Scientist: The target is bacterial adenylate kinase: MNVILFGPPGVGKGTQGEKLAGETGIKHLAMGDILRTAVREATDAGIAARAYMDAGKLVPDELVVAMIEDSIIEDLSQNFLLDGFPRNVAQAEALNQMLSRHGLSIGRTVFMDAPEDSLLERLSGRLICKACGFGFHRQYSPPSKSGICDRCGGELYQRDDDREDVIAHRLEVYKEQTAPLLDYYRHKAGFRMIDASGEMETVYAALKEAVEG

The starting minibinder is: MSFLYRLMERVLEKYDGAEELIELLSEAVRTGKRSSFGKFASFIFESHDSDTARDILTTIDSLAREHVKRFTPEDRENYALFREVSPIIRFYL

Co-folded model of the target and the binder:
């Protein structure tokens, strides 16, 4: 079954998608990774996309859809999970047209939901070691000594992108961009909404049930 | 080297690919061209995961806003070019 996964920053969408892919064999197609891979491998689409990005221009939607198409047609028997695309209704319609050309469709659209305060706490509490990159959380997985990495003794810091005002803005942008997509998909067959506020394993079980059930 | 360059150089040192980031930034500041800032932003996207790339862009913006009163006219023009290209990269993050 082909899936689109939606969720706000901090909900764990990528981690959950990778776990599902590892257990079920579904192909996890993350938009940023597709674009990075095409650019690094210098495919025809990647060369074109790099030229747009180097010029400081958006990559045209038809080129992005073509990259997704290339990934999907490598094995038409393999189901896929799209992550990070579409991001608006025009992209959703372009995606549907491309899939229809291959006799494919989206069987599930899964929206991961969590309270805004929970997401703020998850992201704003993250701490990263400057030296080794190991991650901590002020509340959920704190270091043994304040400001010091348990693994290497390095200094811990909060990323500027994890400040509460930055996160609040990202959540506001997500809500504004996602509202039309939610309206677009909620009346279609295969729409699912899951509670992503619980423990990772509980959320994974809900995701797996939404996709398989 | 310009004040903007020296400011950003210090911040970029903590990220993977720092040598290339600093080299691309140096070229962008030296040329003052949109395409040079485009290449700088593209490398940020290509060479890092989405969370790290987003943090690099946010850190640059935060630091620039903190020190904008010390910018020369050239620094302001260069920062404006960065501000034009960074949203393009953020769209794919």
């Amino acid at each position: 079954m082909n899936v689109i996964l939606f969720g706000p920053p901090g909900v764990g969408k990528g981690t959950q998608g990778e776990k599902l892919a590892g257990e079920t064999g579904i192909k996890h197609l993350a938009m940023g990774d597709i674009l990075r891979t095409a650019v690094r491998e210098a495919t025809d689409a990647g060369i074109a996309a790099r030229a747009y990005m180097d010029a400081g221009k958006l990559v045209p939607d038809e080129l992005v859809v073509a990259m997704i198409e290339d990934s999907i047609i490598e094995d038409l028997s393999q189901n896929f999970l799209l992550d990070g695309f579409p991001r608006n209704v025009a992209q959703a319609e372009a995606l549907n047209q491309m899939l229809s050309r291959h006799g494919l469709s989206i069987g599930r659209t899964v929206f991961m939901d969590a309270p805004e305060d929970s997401l703020l706490e998850r992201l704003s509490g993250r701490l990263i070691c400057k030296a080794c990159g190991f991650g901590f959380h002020r509340q959920y997985s704190p270091p043994s000594k304040s400001g010091i990495c348990d693994r290497c003794g390095g200094e811990l810091y909060q990323r500027d992108d994890d400040r509460e005002d930055v996160i609040a803005h990202r959540l506001e942008v997500y809500k504004e961009q996602t509202a039309p997509l939610l309206d677009y998909y909620r009346h279609k067959a295969g729409f699912r909404m899951i509670d992503a506020s619980g423990e990772m394993e509980t959320v994974y079980a809900a995701l797996k049930e939404a996709v398989e059930g | 080297m310009s004040f903007l360059y020296r400011l950003m150089e210090r911040v970029l040192e903590k990220y993977d690919g720092a040598e290339e980031l600093i080299e691309l930034l140096s070229e962008a500041v030296r040329t003052g061209k949109r395409s040079s800032f485009g290449k700088f932003a593209s490398f940020i996207f290509e060479s890092h995961d989405s969370d790290t790339a987003r943090d690099i862009l946010t850190t640059i913006d935060s630091l620039a806003r903190e020190h904008v009163k010390r910018f020369t006219p050239e620094d302001r023009e260069n920062y404006a070019l960065f501000r034009e290209v960074s949203p393009i990269i953020r769209f794919y993050l």

How does it sit?

Colleague: Every structure here, and every gain, loss or tie, is computed rather than measured. Binder helix 3 lays Phe45 against target Gly32, Leu35, Arg36 and Met53. Helix 4 meets the target's charged stretch from Arg159 to Arg170, and helix 5 sets Tyr92 against target Met31, Leu35, Leu58 and Val59.

Scientist: With I89A/F91Q, would the binder hold on more firmly?

Colleague: No, far less firmly, by prediction. In the parent, Ile89 grazes target Met53, while Phe91 rests on target Leu58. The variant cannot be placed reliably; trimming both hydrophobic side chains may undermine helix 5.

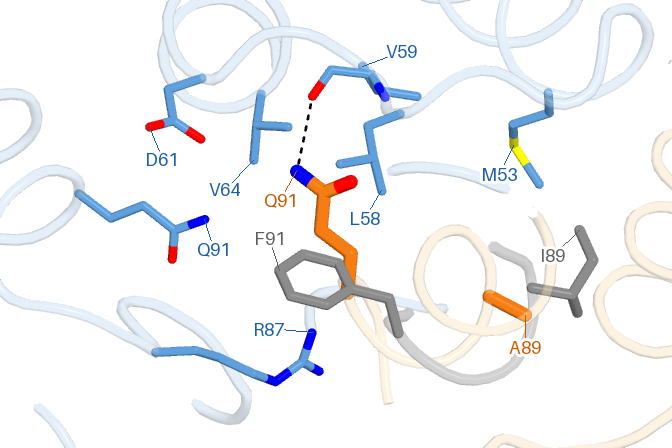
I89A/F91Q near target Met53, Leu58 and Arg87, with old side chains gray, new ones orange and target residues blue. The close-ups each come from a single predicted structure, whose polar contacts are dashed; only those that persist from model to model count as bonds in the text.

Scientist: I need something at least as good as the parent. Does K14G/F91L clear that bar?

Colleague: No, it is predicted to fall short. Leu91 keeps the backbone hydrogen bond to target Arg87 but loses the ring's contact with Leu58. Binder position 14 only skims the target either way, though glycine could loosen helix 1.

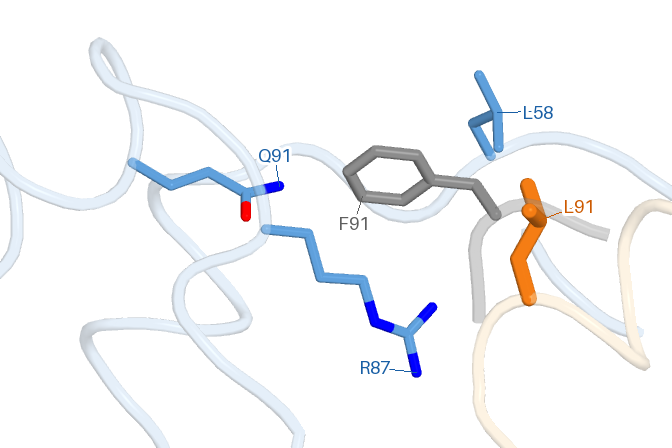
F91L beside target Leu58 and Arg87.

Scientist: I'm thinking about S42K/L93H. Worth it?

Colleague: Probably not; binding is predicted to fall sharply. The parent's Ser42 hydrogen-bonds to target Met53 and Asp54, and its terminal Leu93 backbone to target Arg87. Without a dependable pose for the variant, the cause stays open.

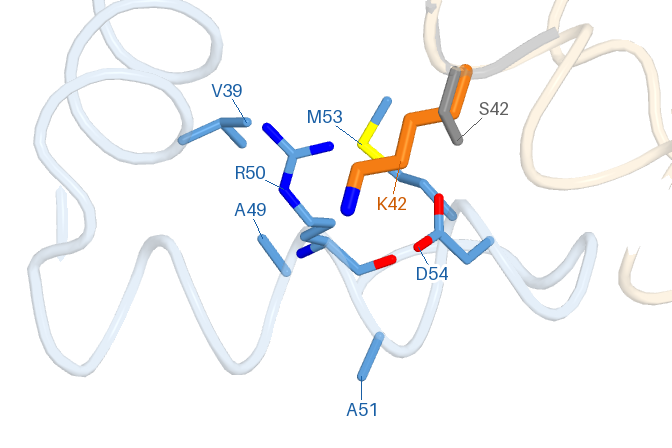
S42K laid onto the parent's pose, near target Arg50, Met53 and Asp54.

Scientist: Would swapping the parent for R54K/D55E improve our hit?

Colleague: No, it is a predicted setback. On helix 4, Lys54 only brushes target Asp161, where arginine lies against Asp161 and Arg170. Glu55 gains a salt bridge to target Arg159 but gives up hydrogen bonds to the Asp160 and Asp161 backbone. Both charges are preserved, so shape and reach probably matter.

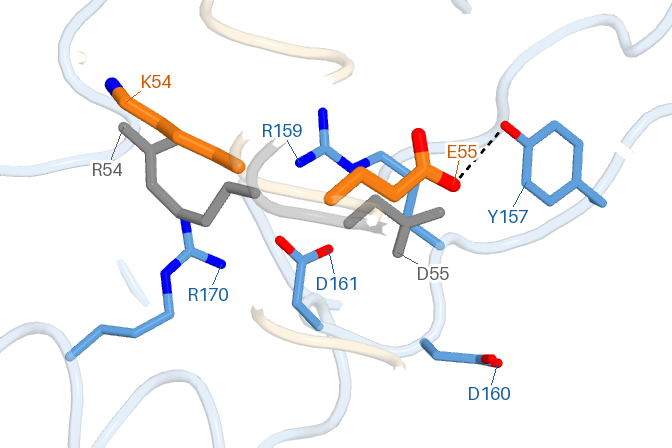
R54K/D55E among target Arg159, Asp160, Asp161 and Arg170.

Scientist: Does K39Q/L93N make the association less stable?

Colleague: Yes, much less stable in the prediction, with no trustworthy pose. The parent's Lys39 leans on target Asp54, so removing its charge may hurt, but replacing Leu93 could matter too.

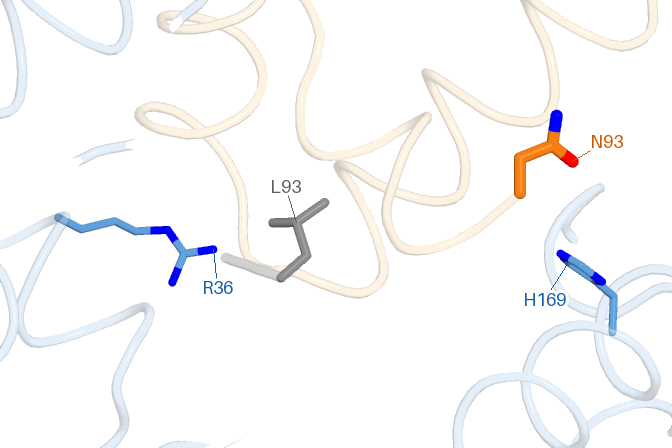
L93N laid onto the parent's pose, with target Arg36 and His169.

Scientist: I'm worried F45M/S50Y might wreck binding. Should I be?

Colleague: Yes, predicted binding worsens greatly, and no clear pose emerges. The mutations remove the binder's ring against target Leu35 and Met53, and put bulk where its small Ser50 hydrogen-bonds to target Arg36. Either could be responsible.

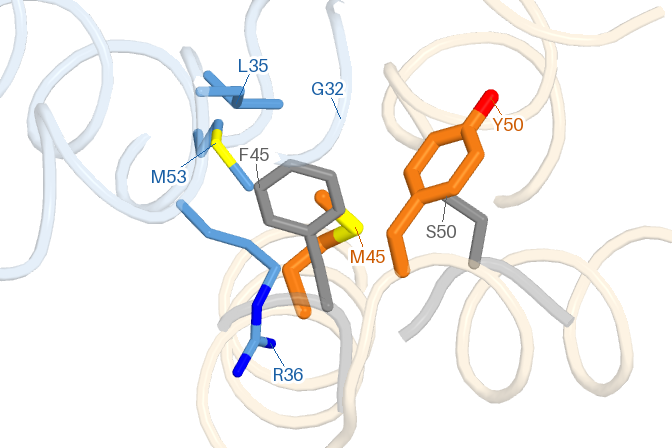
F45M/S50Y near target Leu35, Arg36 and Met53.

Scientist: Would F45L/E46L give a firmer hold?

Colleague: Yes, a firmer hold is predicted, and this becomes the parent. Leu46 trades glutamate's salt bridge to target Arg50 for packing against Arg36, Val39, Arg50 and Met53. Leu45 loses the ring's packing, so the hydrophobic gain at 46 seems the likelier benefit, though this round doesn't separate them.

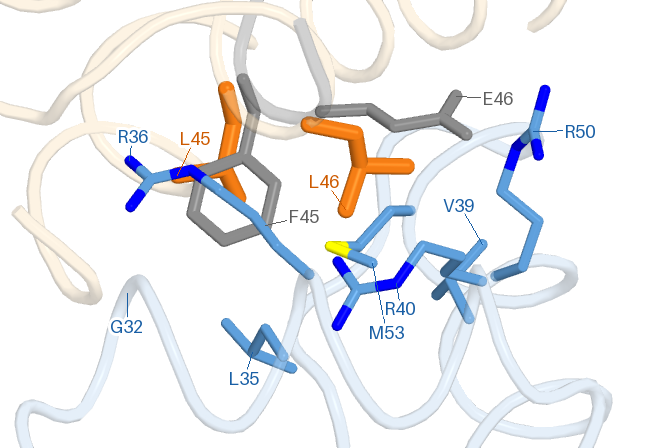
F45L/E46L among target Arg36, Val39, Arg50 and Met53.

Scientist: Does H48F/F91Q at least equal the parent?

Colleague: Yes, it matches it in the prediction, and the parent stays. Binder loop residue 48 bonds to target Arg36 through its backbone, which may explain its tolerance. Binder Gln91 loses contact with target Leu58 but still hydrogen-bonds to Arg87.

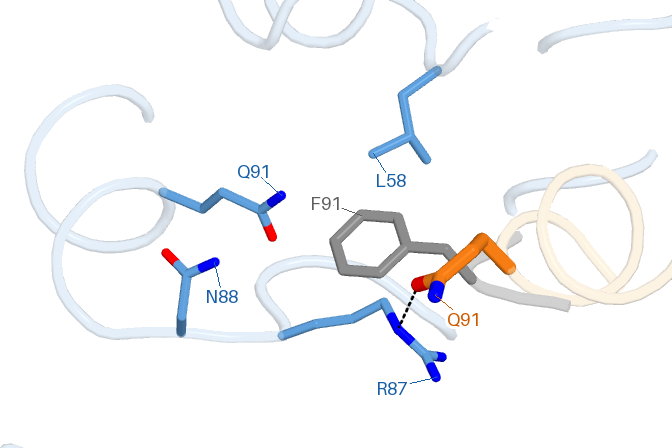
F91Q beside target Leu58 and Arg87.

Scientist: Is S42I/R54E worth trying?

Colleague: Probably not; a steep drop is predicted, with no reliable placement. Isoleucine cannot make Ser42's hydrogen bond to target Asp54. Binder Glu54 would relieve repulsion from target Arg170 but face the acidic Asp161, another possible cost.

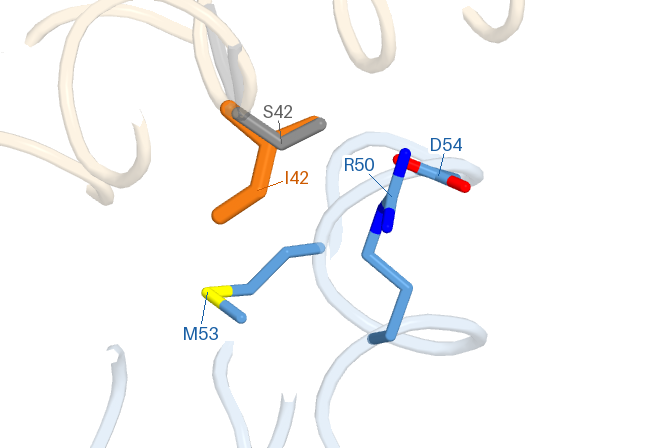
S42I laid onto the parent's pose, near target Arg50, Met53 and Asp54.

Scientist: Would switching to G38N/T58N be an improvement?

Colleague: No, a major setback is expected. Asn38 adds contacts with target Asp54 to Gly56, where glycine hardly makes any, but neighboring binder Arg34 and Lys39 lose hydrogen bonds, suggesting crowding. Asn58 also forfeits threonine's packing against target Asp160, Asp161 and Val166 and its hydrogen bond to Asp161.

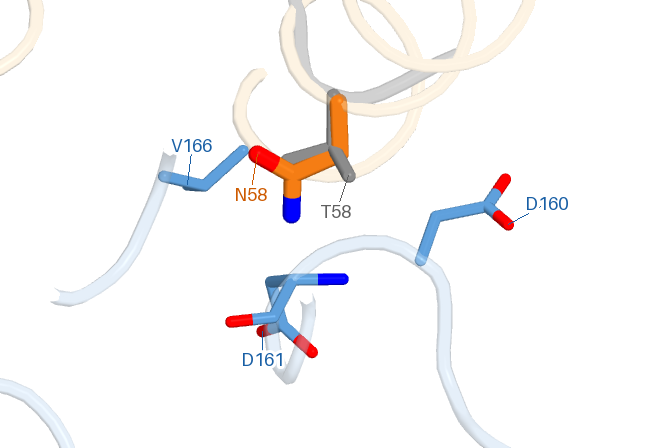
T58N near target Asp160, Asp161 and Val166, with the parent laid onto the new pose.

Scientist: Does S42R/F91Q destabilize the complex?

Colleague: No, the modelled association becomes more stable, and both mutations carry forward. Arg42 replaces serine's hydrogen bond to target Asp54 with a salt bridge and lies along Met53 and Arg50, despite the latter's like charge. Binder Gln91 sheds the ring's packing but retains the backbone bond to target Arg87. Neither mutation can take sole credit.

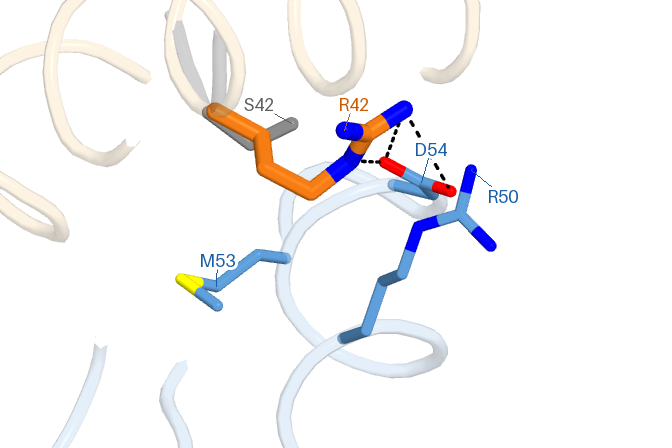
S42R beside target Arg50, Met53 and Asp54.

Scientist: Should I worry about R34L/R42M?

Colleague: Yes, binding is predicted to worsen. Met42 still touches target Arg50 and Met53 but loses the Asp54 salt bridge. Leu34 stays against target Gly56 without arginine's hydrogen bond to it. Packing alone apparently doesn't replace these polar links from helix 3.

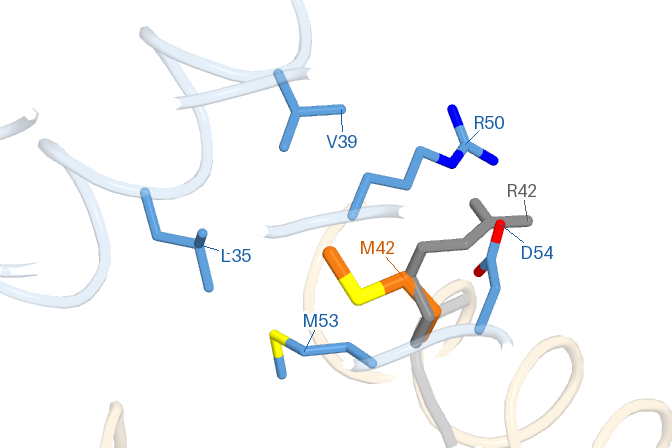
R42M near target Arg50, Met53 and Asp54.

Scientist: Would the binder grip more tightly with L45Y/Y92V?

Colleague: No, far less tightly, as modelled. Tyr45 loses leucine's contact with target Leu35, and binder Ser62 loses its hydrogen bond to target Arg163. The smaller Val92 still reaches target Leu35 and Val59, so the contacts don't fully explain so large a drop.

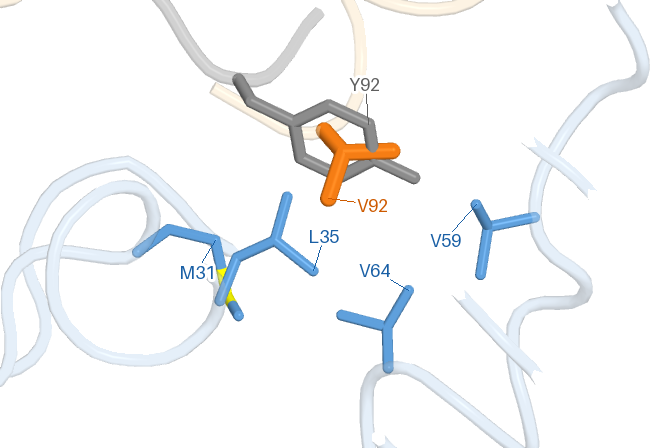
Y92V among target Met31, Leu35 and Val59.

Scientist: Is R42E/L45I at least as good as the parent?

Colleague: No, it is predicted to fall far short. Glu42 pairs with target Arg50 but puts negative charge beside Asp54, while Ile45 keeps leucine's contacts. Binder Asp51 also loses salt bridges to target Arg126 and Arg159. Both electrostatic costs may contribute.

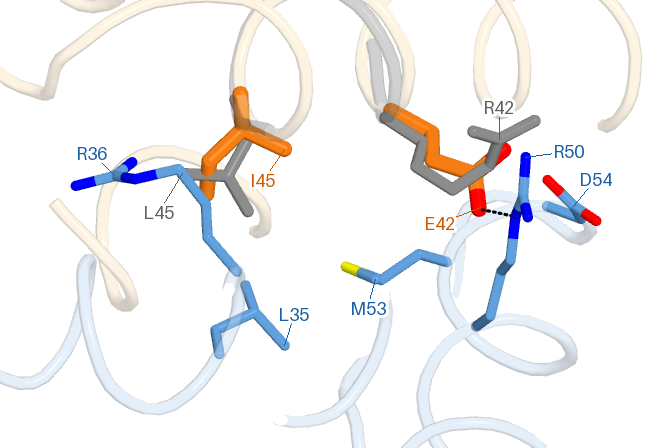
R42E/L45I near target Leu35, Arg50 and Asp54.

Scientist: What about R42S/T59S? Worth it?

Colleague: Not for binding; no change is expected, and the parent stays. Ser42 returns to a hydrogen bond with target Asp54, and binder Lys39 regains its backbone bond there, perhaps offsetting the lost salt bridge. Ser59 preserves threonine's hydrogen bond to target Asp160.

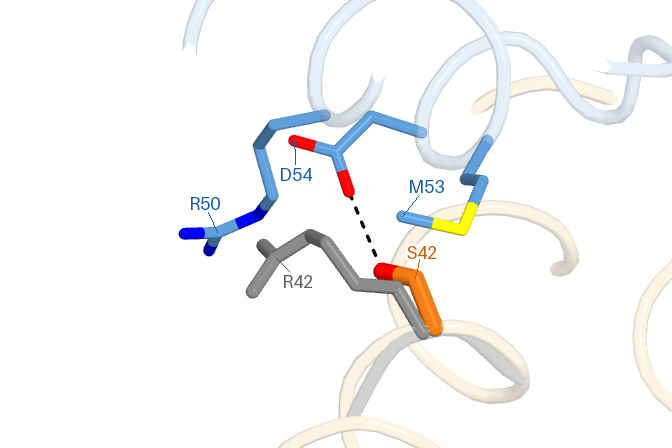
R42S beside target Arg50, Met53 and Asp54.

Scientist: Would replacing the parent with K14I/G38L improve things?

Colleague: No, it is a large predicted setback, with no convincing pose. Binder Lys14 is peripheral, but Gly38 sits close to target Met53, Asp54 and Gly56. As with asparagine, there may be too little room for leucine.

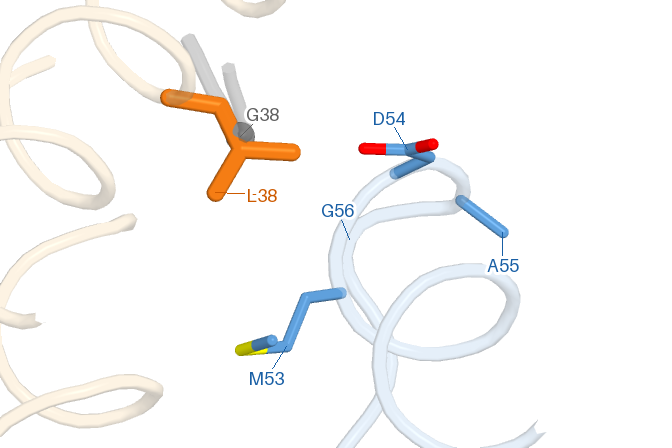
G38L near target Met53, Asp54, Ala55 and Gly56.

Scientist: Does A41G/L45F make the association less stable?

Colleague: No, it is computed to be more stable, and both mutations are kept. Leu45 packs only against target Leu35, whereas the restored ring also covers Gly32, Arg36 and Met53. Binder position 41 has no steady contact before or after, so the ring is the likelier cause, though it isn't isolated.

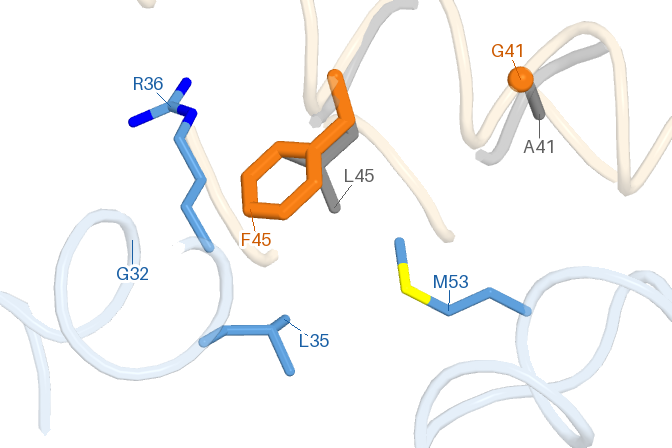
A41G/L45F with target Gly32, Leu35, Arg36 and Met53.

Scientist: Which design is best overall?

Colleague: That one, carrying A41G/S42R/E46L/F91Q. It has a confidently modelled interface and is predicted to bind far better than the start: MSFLYRLMERVLEKYDGAEELIELLSEAVRTGKRSSFGKFGRFIFLSHDSDTARDILTTIDSLAREHVKRFTPEDRENYALFREVSPIIRQYL

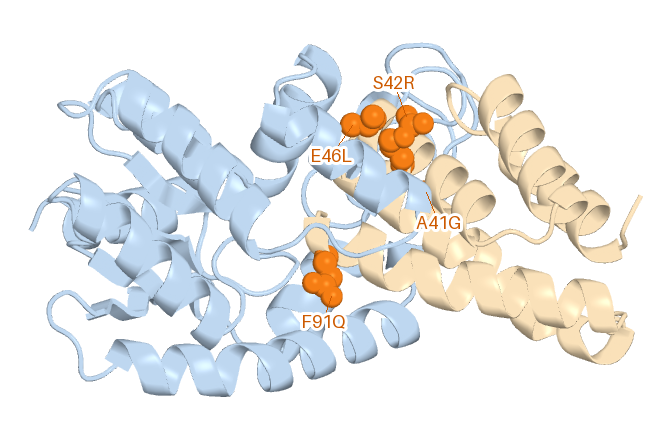
The final complex, with target pale blue, binder pale orange and side chains that differ from the start as orange spheres.

Scientist: So what does this target want from a binder?

Colleague: The predictions favor a hydrophobic center: binder Phe45, Leu46 and Tyr92 over target Leu35, Val39, Met53 and Val59. Beside it, they favor a hydrogen-bonding partner for target Asp54 at binder position 42, either arginine or serine, and binder Arg34 bonding to target Gly56. On helix 4, they favor keeping Asp51, Arg54, Asp55 and Thr58 against the target's charged surface, with a hydroxyl at 59. Binder position 91 can accept glutamine, at least with Ile89 retained.

They disfavor bulk at binder position 38, acidic or hydrophobic residues or lysine at 42, smaller side chains at 89 and 92, and polar replacements for Leu93. Every mutation comes paired with another, so these preferences for single positions remain inferences.